# A nanobody at the N-terminal loop and helices of a HupH domain

An arginine projects from a helix of the target, a positive charge with a glutamate one turn away and several greasy side chains nearby. The target is the HupH hydrogenase expression protein C-terminal domain-containing protein from Alphaproteobacteria, and the binder is a nanobody. Every structure here is a model, and every binding outcome is predicted from those models rather than measured.

Target: MFSFVTTGNAIPFLHEIKHALEHLLKTGTESVIDLGAIPFAPGDERILEEILGQGEVDATLTIMGQSHVRETAIPGVWRVDHLDTNGAFQSRFIEITFLPNILKTQPEDAERGLATLVEHLGAIESIGKPQGDT

Starting nanobody: QVQLQESGGGLVQAGGSLRLSCAASRSVLLFLRENWYRQPPGMQRELVATIKVNGKTKYADSVKGRFTISRDRARNTVYLQMNSLKPEDTGVYYCNALLIESDDGGLGEYWGQGTQVTVSS

In silico complex, binder last:
Amino acid sequence: MFSFVTTGNAIPFLHEIKHALEHLLKTGTESVIDLGAIPFAPGDERILEEILGQGEVDATLTIMGQSHVRETAIPGVWRVDHLDTNGAFQSRFIEITFLPNILKTQPEDAERGLATLVEHLGAIESIGKPQGDT
Amino acid sequence: QVQLQESGGGLVQAGGSLRLSCAASRSVLLFLRENWYRQPPGMQRELVATIKVNGKTKYADSVKGRFTISRDRARNTVYLQMNSLKPEDTGVYYCNALLIESDDGGLGEYWGQGTQVTVSS
């Protein structure tokens, strides 16, 4: 028998997640919970890991550092971790949402994307074969 | 203190079946993960099957398709159904659980005493 150190915070935290998910379903209001603000011991983290589990979405973003976005086995409950350049956790969040905003392309990024694509098409056209009979 | 007790082991001919049971001695708030391990003669203990709190299961390649882990939460019991048994399945089978106790909400990992399974040719 091995006992794990716990603080008693894991179960109350799971209740907070449940409430946030109920709120999302009722009103559409999304929630973000900072795991760094909660005093967890290894046992608390093990309880959360086992209960939340792992879902089907697993994404890594490398813009401005590394961010790891994973849906838990509880749909609508997401883990969003930001790592430093050494791979250590810089911040860790639980997001209760249908889709974390970090995964959405921002309009200003899409505008830059359009400009890039126009430039590429222009370059192709300048070396293209269908120049008529020359 | 929670105690796990295995039963259902014994001697069986190759191709036969056995069902192992592992019962907890008192109320458990929640089983987070339950495992069956086995220790073949002269070898190290190895993981055979896992069932997680969400019901997902995993099996060792050597038993996949032949063994099935299941649980009865009302009885605080986990089962290992072993079909198409082979001599290499011989060993002592141990149940193992990661659980939250009813009394104090404490997290602990527990082992049963083991039950012998012998598969003869």
């Amino acid at each position: 028998m091995f006992s794990f150190v716990t603080t008693g915070n894991a179960i109350p935290f799971l209740h907070e997640i449940k409430h946030a998910l109920e709120h999302l379903l009722k009103t559409g209001t999304e929630s973000v919970i900072d795991l760094g603000a909660i005093p967890f011991a290894p046992g608390d983290e093990r309880i959360l890991e086992e209960i939340l589990g792992q879902g089907e979405v697993d994404a890594t973003l490398t813009i401005m550092g590394q961010s790891h976005v994973r849906e838990t086995a509880i749909p609508g409950v997401w883990r969003v971790d930001h790592l430093d350049t050494n791979g250590a956790f810089q911040s860790r969040f639980i997001e209760i949402t249908f889709l974390p905003n970090i995964l959405k392309t921002q309009p200003e990024d899409a505008e830059r994307g359009l400009a890039t694509l126009v430039e590429h098409l222009g370059a192709i056209e300048s070396i293209g074969k269908p120049q008529g009979d020359t | 203190q929670v105690q796990l007790q295995e039963s259902g082991g014994g001697l069986v001919q190759a191709g036969g079946s056995l069902r192992l049971s592992c019962a907890a001695s008192r109320s458990v708030l929640l089983f987070l993960r339950e495992n069956w391990y086995r220790q073949p003669p002269g070898m190290q203990r190895e993981l055979v099957a896992t069932i997680k709190v969400n019901g997902k299961t995993k099996y060792a390649d050597s038993v996949k398709g032949r063994f099935t882990i299941s649980r009865d939460r009302a009885r605080n019991t986990v089962y290992l159904q072993m079909n198409s048994l082979k001599p290499e399945d011989t060993g002592v089978y141990y149940c193992n659980a990661l659980l939250i106790e009813s009394d104090d909400g404490g997290l602990g990992e527990y082992w049963g005493q083991g039950t012998q399974v012998t598969v003869s040719s």

Numbering runs sequentially along each chain, without an antibody scheme. Mutations are always in the binder. Each mutant is built on and compared with the working design, the best so far, and is discarded unless it improves on it.

## CDR3 and the N-terminal loop

Does Gly105→Tyr + Gly108→Leu + Glu109→Ile make a better binder? Gly105 has no steady contact, Gly108 grazes the target's Phe2 through Phe4, and Glu109 hydrogen-bonds to Phe2, backbone to backbone.

Result: Yes, the models say it does, and this becomes the working design. Tyr105 packs against the target's Gly8 and Ile11, and Leu108 against Met1 and Ser3. Ile109 keeps the backbone bond and adds packing on Phe2 and Phe4. Together they probably bury more hydrophobic surface.

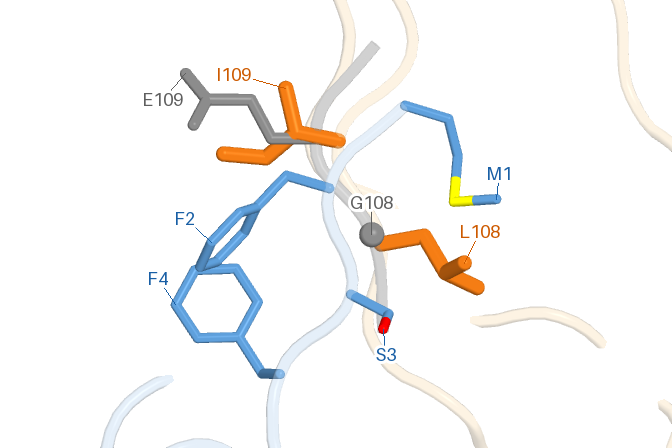
Glu109→Ile and Gly108→Leu beside target Met1 through Phe4, with old side chains gray, new ones orange and target residues blue. The close-ups each come from a single predicted structure, whose polar contacts are dashed; a bond that most other predictions lack is treated as absent in the text.

Is the Phe31→Ile + Tyr110→Glu mutant a stronger binder? Phe31 has no steady partner, and Tyr110 rests on the target's Met1.

Result: Yes, it is predicted to be stronger, and both mutations carry forward. Glu110 still rests on Met1, Ile31 finds no partner, and the binder's Leu108 slips off Ser3. These contacts don't explain the gain.

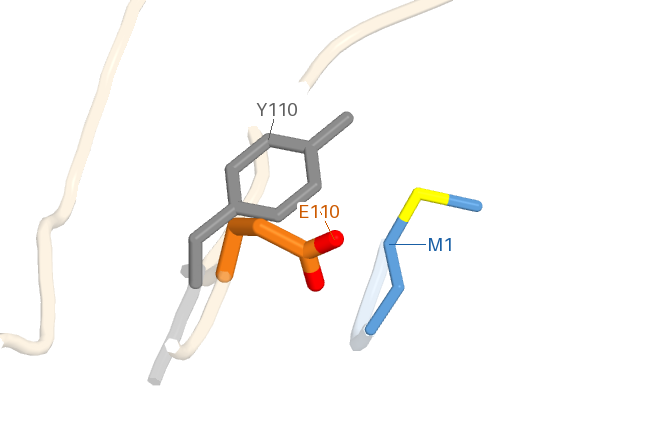
Tyr110→Glu beside target Met1.

Does Gly106→Lys + Leu107→Ile + Glu110→Val make the binder less effective? Gly106 brushes the target's Thr6, and Glu110 touches Met1. Leu107 bonds to Phe4's backbone and packs against Phe4, Gly43, Arg46 and Ile47.

Result: Yes, far less effective in the prediction. No reliable pose emerges. Losing glycine's flexibility or reshaping the well-surrounded leucine could be responsible.

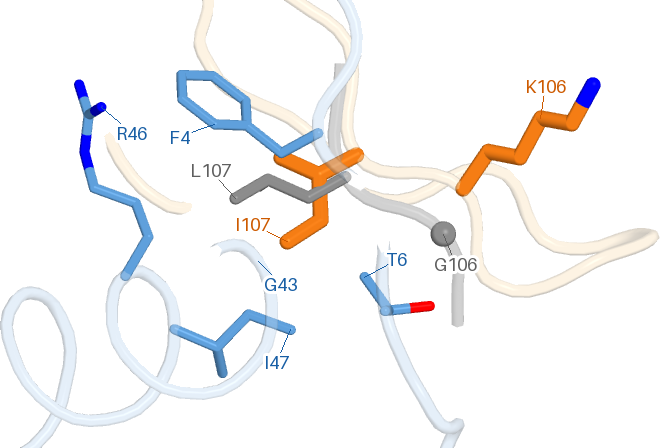
Leu107→Ile and Gly106→Lys with target Phe4, Thr6, Gly43, Arg46 and Ile47.

How does Asp104→His + Tyr105→Pro + Ile109→Asp rate for binding? Asp104 skims the target's Gly8, Tyr105 now covers Ile11 and Pro12, and Ile109 lies against Phe2 and Phe4.

Result: Most likely very harmful. His104 has no steady contact, Pro105 only grazes Thr6, and Asp109 keeps the backbone bond without the packing. Uncovering two hydrophobic patches is the probable cost.

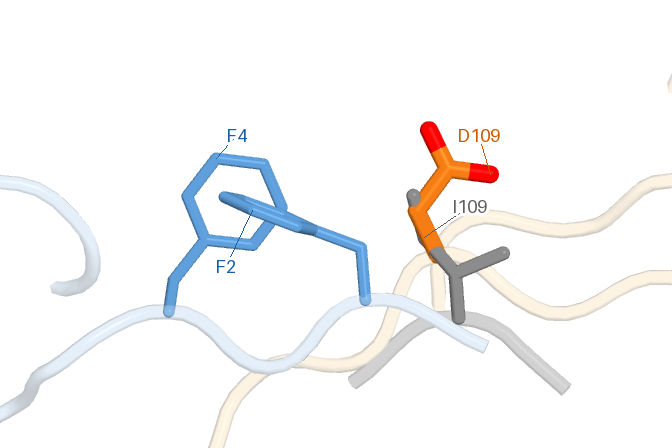
Ile109→Asp beside target Phe2 and Phe4.

## The helix bearing Arg46 and Glu50

Is Leu29→Tyr + Leu98→Glu good or bad for binding? Leu29 has no steady contact, while Leu98 packs against the target's Phe4, Arg46 and Glu50.

Result: Very bad, the models suggest. Tyr29 reaches the target's Ile11, and Glu98 trades leucine's packing for a salt bridge to Arg46. These contacts alone don't explain the drop or say which mutation causes it.

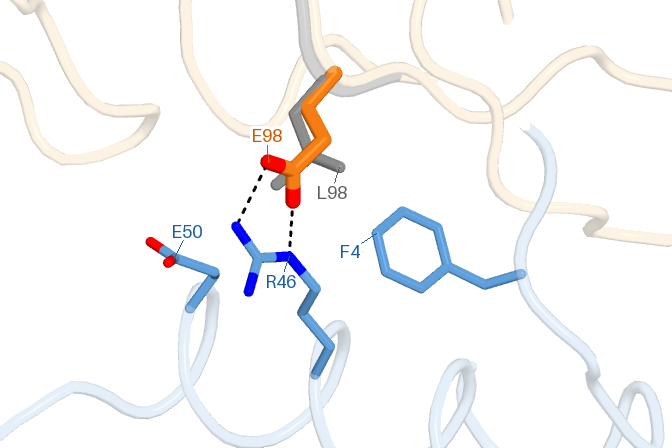
Leu98→Glu with target Phe4, Arg46 and Glu50.

Would Leu32→Met + Leu107→Ala be a stronger or weaker candidate? Leu32 sits on the target's Ile47, Glu50 and Ile51, and Leu107 spans from Phe4 to the helix.

Result: Much weaker, by prediction. Met32 keeps the same partners. Ala107 keeps the backbone bond but no longer reaches Gly43 or Arg46, so it may leave a gap between loop and helix.

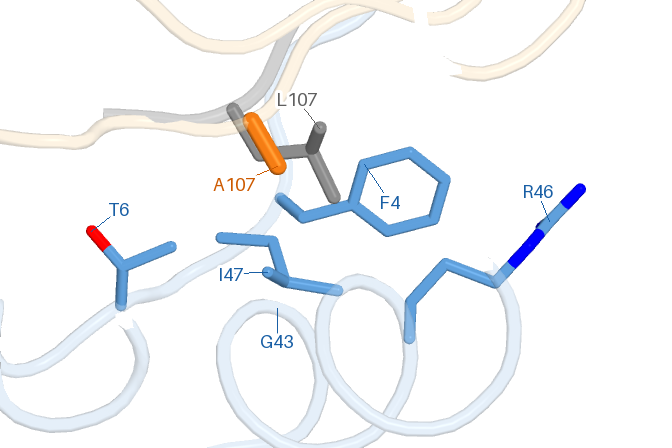
Leu107→Ala with target Phe4, Gly43, Arg46 and Ile47.

Does Arg33→Asn + Leu98→Glu + Glu101→Leu improve the binder? Arg33 forms a salt bridge with the target's Glu50 but sits near the like-charged Arg46. Leu98 packs on Phe4, Arg46 and Glu50, and Glu101 has no steady partner.

Result: Yes, binding is predicted to improve, and this is the new working design. Asn33 hydrogen-bonds to Glu50, Glu98 pairs with Arg46, and Leu101 has no steady contact. The binder's Lys52 now forms a salt bridge with Glu50, its Val53 packs there too, and its Leu29 meets Ile11.

Relieving the repulsion between arginines plausibly helps. Glu98 also appears in the much weaker Tyr29 mutant, so its salt bridge alone doesn't guarantee a gain.

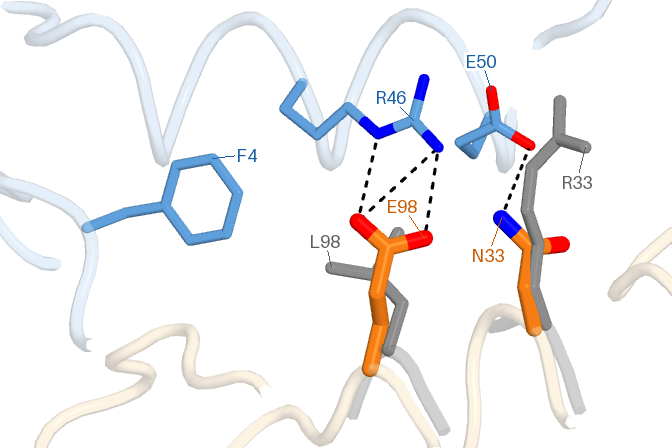
Leu98→Glu and Arg33→Asn with target Phe4, Arg46 and Glu50.

## The isoleucine patch and its edges

Is the Leu29→Met + Leu32→Met + Asp104→Tyr mutant a stronger binder? Leu29 touches the target's Ile11, Leu32 covers Ile47, Glu50 and Ile51, and Asp104 skims Gly8.

Result: No, it is predicted to be far weaker. The modeling settles on no convincing complex. Both mutants with Met32 fare badly, hinting that leucine's compact shape fits better, though neither isolates it.

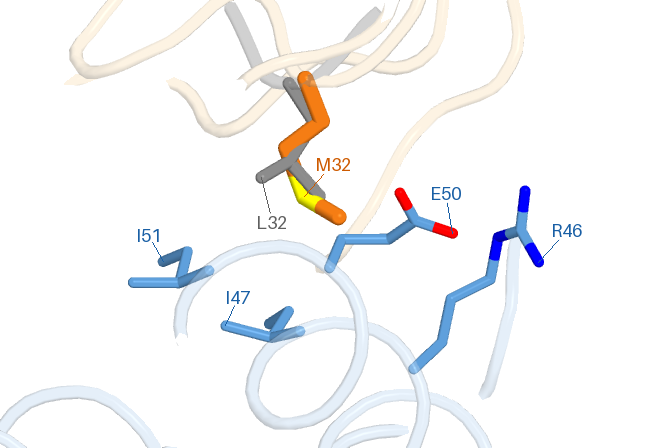
Leu32→Met with target Arg46, Ile47, Glu50 and Ile51.

Does Lys52→Tyr + Ile100→Leu + Gly106→Asp leave the binder less effective? Lys52 pairs with the target's Glu50, Ile100 packs on Ile11 and Ile47, and Gly106 brushes Thr6.

Result: Yes, it is expected to be much less effective. Its placement is too uncertain to read contacts. Tyrosine cannot replace lysine's charge, which is one possible cause among the three mutations.

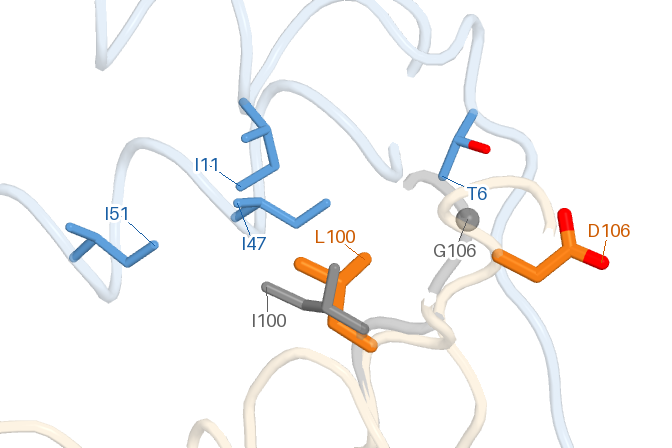
Ile100→Leu and Gly106→Asp with target Thr6, Ile11, Ile47 and Ile51.

How does Glu98→Leu + Tyr105→Asp + Leu108→Ala rate for binding? Glu98 pairs with the target's Arg46, Tyr105 covers Gly8, Ile11 and Pro12, and Leu108 lies on Met1 and Ser3.

Result: Very harmful, in all likelihood. Leu98 regains its packing but gives up the salt bridge, and Asp105 and Ala108 only graze the target. The binder's Leu29 and Ile100 also leave Ile11, so lost hydrophobic cover probably contributes.

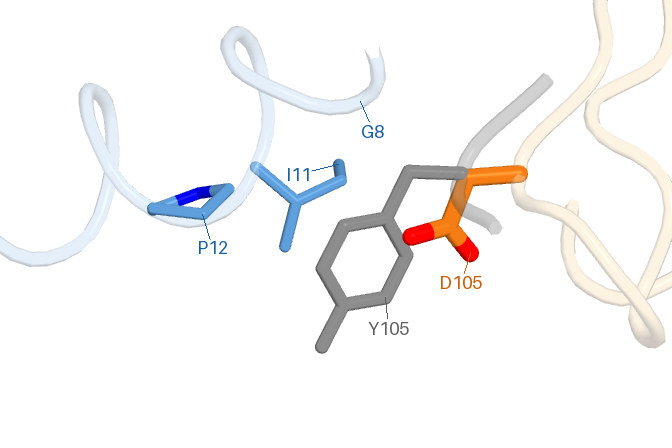
Tyr105→Asp beside target Gly8, Ile11 and Pro12.

Is Ile100→Leu + Gly106→Asn + Leu108→Tyr good or bad for binding? Ile100 bridges the target's Ile11 and Ile47, Gly106 is near Thr6, and Leu108 contacts Met1 and Ser3.

Result: Very bad, as modeled. Tyr108 keeps leucine's partners and Asn106 makes only glancing contact, but Leu100 loses Ile11. The binder's Leu29 leaves Ile11 too, and Tyr105 trades Ile11 and Pro12 for a hydrogen bond to Thr6. The loop seems to have shifted.

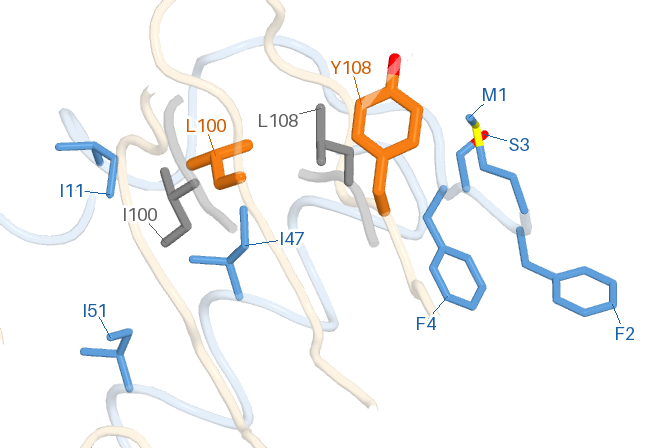
Leu108→Tyr and Ile100→Leu with target Met1 through Phe4, Ile11 and Ile47.

Would Ile100→Lys + Tyr105→Gly + Gly106→Asn be a stronger or weaker candidate? Ile100 and Tyr105 share the target's Ile11, while Gly106 lightly touches Thr6.

Result: Far weaker, the prediction suggests. No dependable binding mode appears. Putting a charge at a greasy site while removing the ring probably undermines this patch.

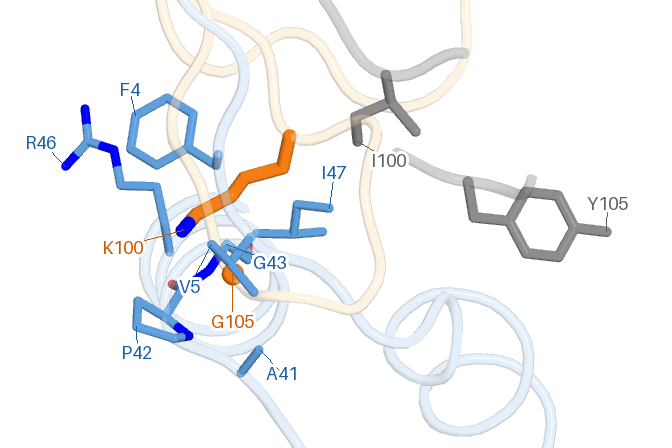
Tyr105→Gly and Ile100→Lys, with the mutant overlaid on the working design's pose near target Phe4, Arg46 and Ile47.

Does Lys56→Arg + Glu98→Leu + Tyr105→Asp make a better binder? Lys56 has no steady contact, Glu98 pairs with the target's Arg46, and Tyr105 covers Gly8, Ile11 and Pro12.

Result: No, a much worse one by prediction. Arg56 grazes the target's Gln54, Leu98 packs as before, and Asp105 makes a backbone hydrogen bond to Thr6. Ile11 again loses its cover. Leu108 is intact here, which points toward the mutations at 98 and 105.

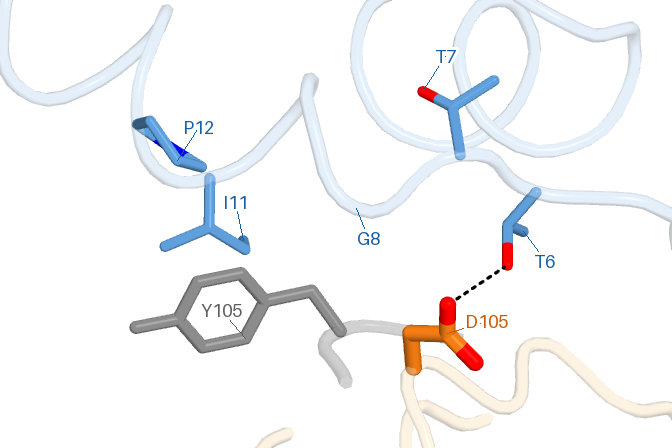
Tyr105→Asp with target Thr6, Gly8, Ile11 and Pro12.

Is the Glu98→Tyr + Tyr105→Ala mutant a stronger binder? Glu98 offsets the charge of the target's Arg46, and Tyr105 lies over Gly8, Ile11 and Pro12.

Result: No, its predicted binding is far weaker. The models cannot place it with confidence. Tyrosine cannot form the salt bridge and alanine offers little surface, so either loss could matter.

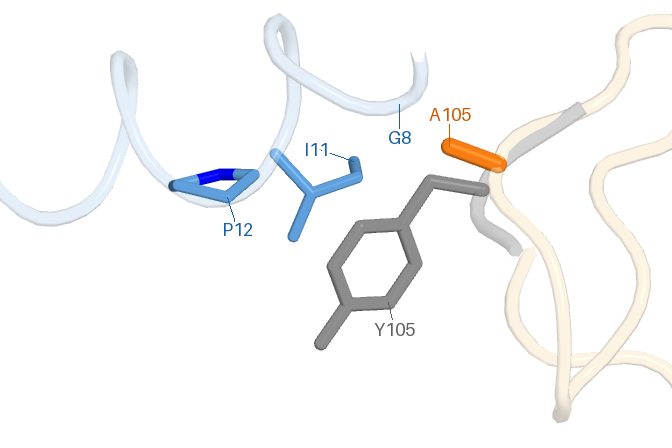
Tyr105→Ala beside target Gly8, Ile11 and Pro12.

## The backbone pairing and CDR1

Does Leu30→Trp + Ile109→Pro + Glu110→Gly make the binder less effective? Leu30 grazes the target's Ile51, Ile109 bonds to Phe2's backbone and packs on Phe2 and Phe4, and Glu110 touches Met1.

Result: Yes, far less effective in the models. Trp30 and Gly110 have no steady contacts. Pro109 packs on Met1 through Ser3, but the backbone bonds to Phe2 and Phe4 both vanish, as does the binder's Lys52 salt bridge. Proline lacks an amide hydrogen and likely disrupts the pairing.

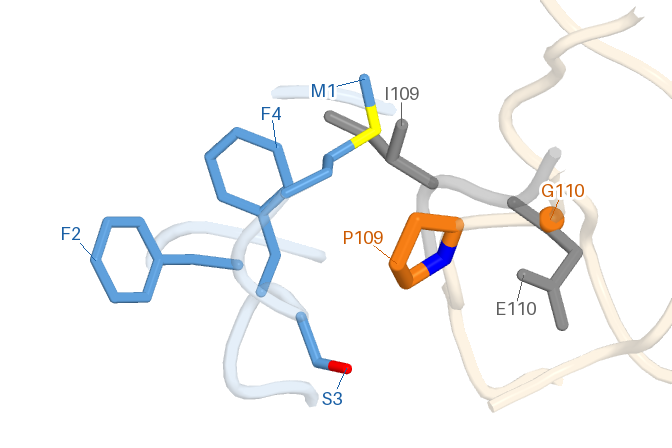
Ile109→Pro and Glu110→Gly along target Met1 through Phe4.

How does Leu29→Val + Gly106→Gln rate for binding? Leu29 packs on the target's Ile11, and Gly106 brushes Thr6.

Result: Most likely very harmful. The shorter Val29 loses Ile11, and Gln106 still only brushes Thr6. Every mutant replacing Gly106 fares badly, so the loop may need glycine's backbone freedom, though other mutations always come along.

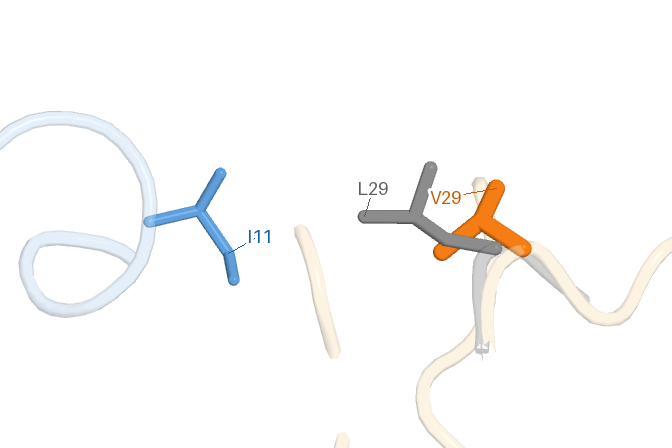
Leu29→Val beside target Ile11.

Is Leu108→Gly + Ile109→Glu + Glu110→Tyr good or bad for binding? These restore the starting residues where the binder meets the target's Met1 through Phe4.

Result: Very bad, the models predict. Tyr110 touches Met1 and Glu109 keeps the backbone bond, but the packing from 108 and 109 is gone, and the binder's Asn33 loses Glu50. Backbone pairing apparently needs side-chain support.

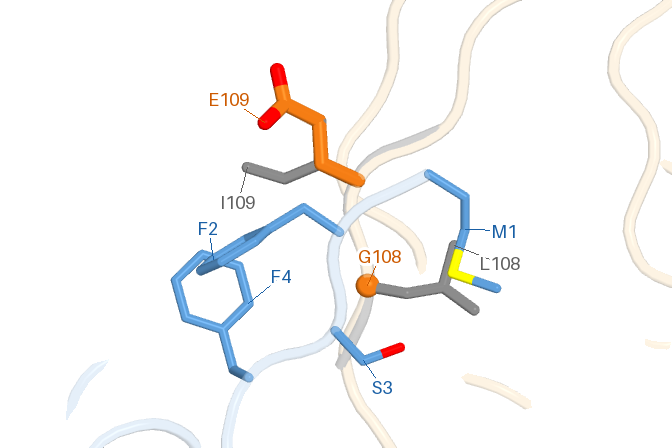
Ile109→Glu and Leu108→Gly along target Met1 through Phe4.

## The whole interface

The best design carries Phe31→Ile + Arg33→Asn + Leu98→Glu + Glu101→Leu + Gly105→Tyr + Gly108→Leu + Glu109→Ile + Tyr110→Glu. It is predicted to bind far better than the starting nanobody, with moderate confidence in the modeled interface.

Final nanobody: QVQLQESGGGLVQAGGSLRLSCAASRSVLLILNENWYRQPPGMQRELVATIKVNGKTKYADSVKGRFTISRDRARNTVYLQMNSLKPEDTGVYYCNAELILSDDYGLLIEWGQGTQVTVSS

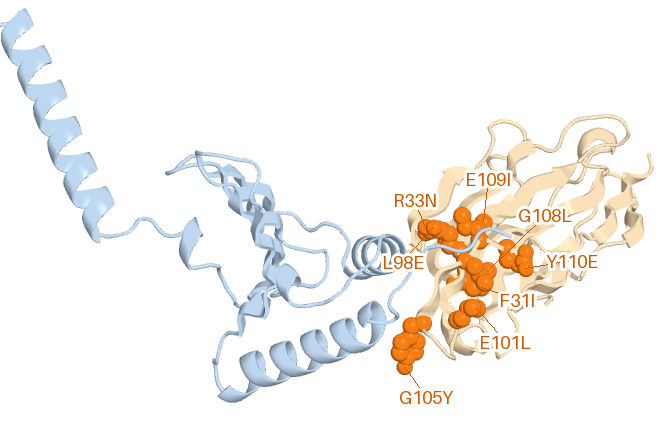
The final complex, with the target pale blue, the binder pale orange and side chains changed from the start as orange spheres.

The predictions favor a CDR3 that pairs with the target's N-terminal backbone through Leu107 and Ile109, with those side chains and Leu108 supplying hydrophobic packing. They favor greasy cover for the target's isoleucines too: Tyr105 and Leu29 on Ile11, Ile100 between Ile11 and Ile47, and Leu32 on Ile47 and Ile51. At the charged helix, they prefer Glu98 facing the target's Arg46, with Asn33 and Lys52 facing Glu50.

Because mutations come in groups, each preference is an inference. The models argue against a positive charge beside the target's Arg46, small or acidic residues at binder positions 105 and 109, proline at either, shrinking Leu107 or Leu108, and replacing Gly106.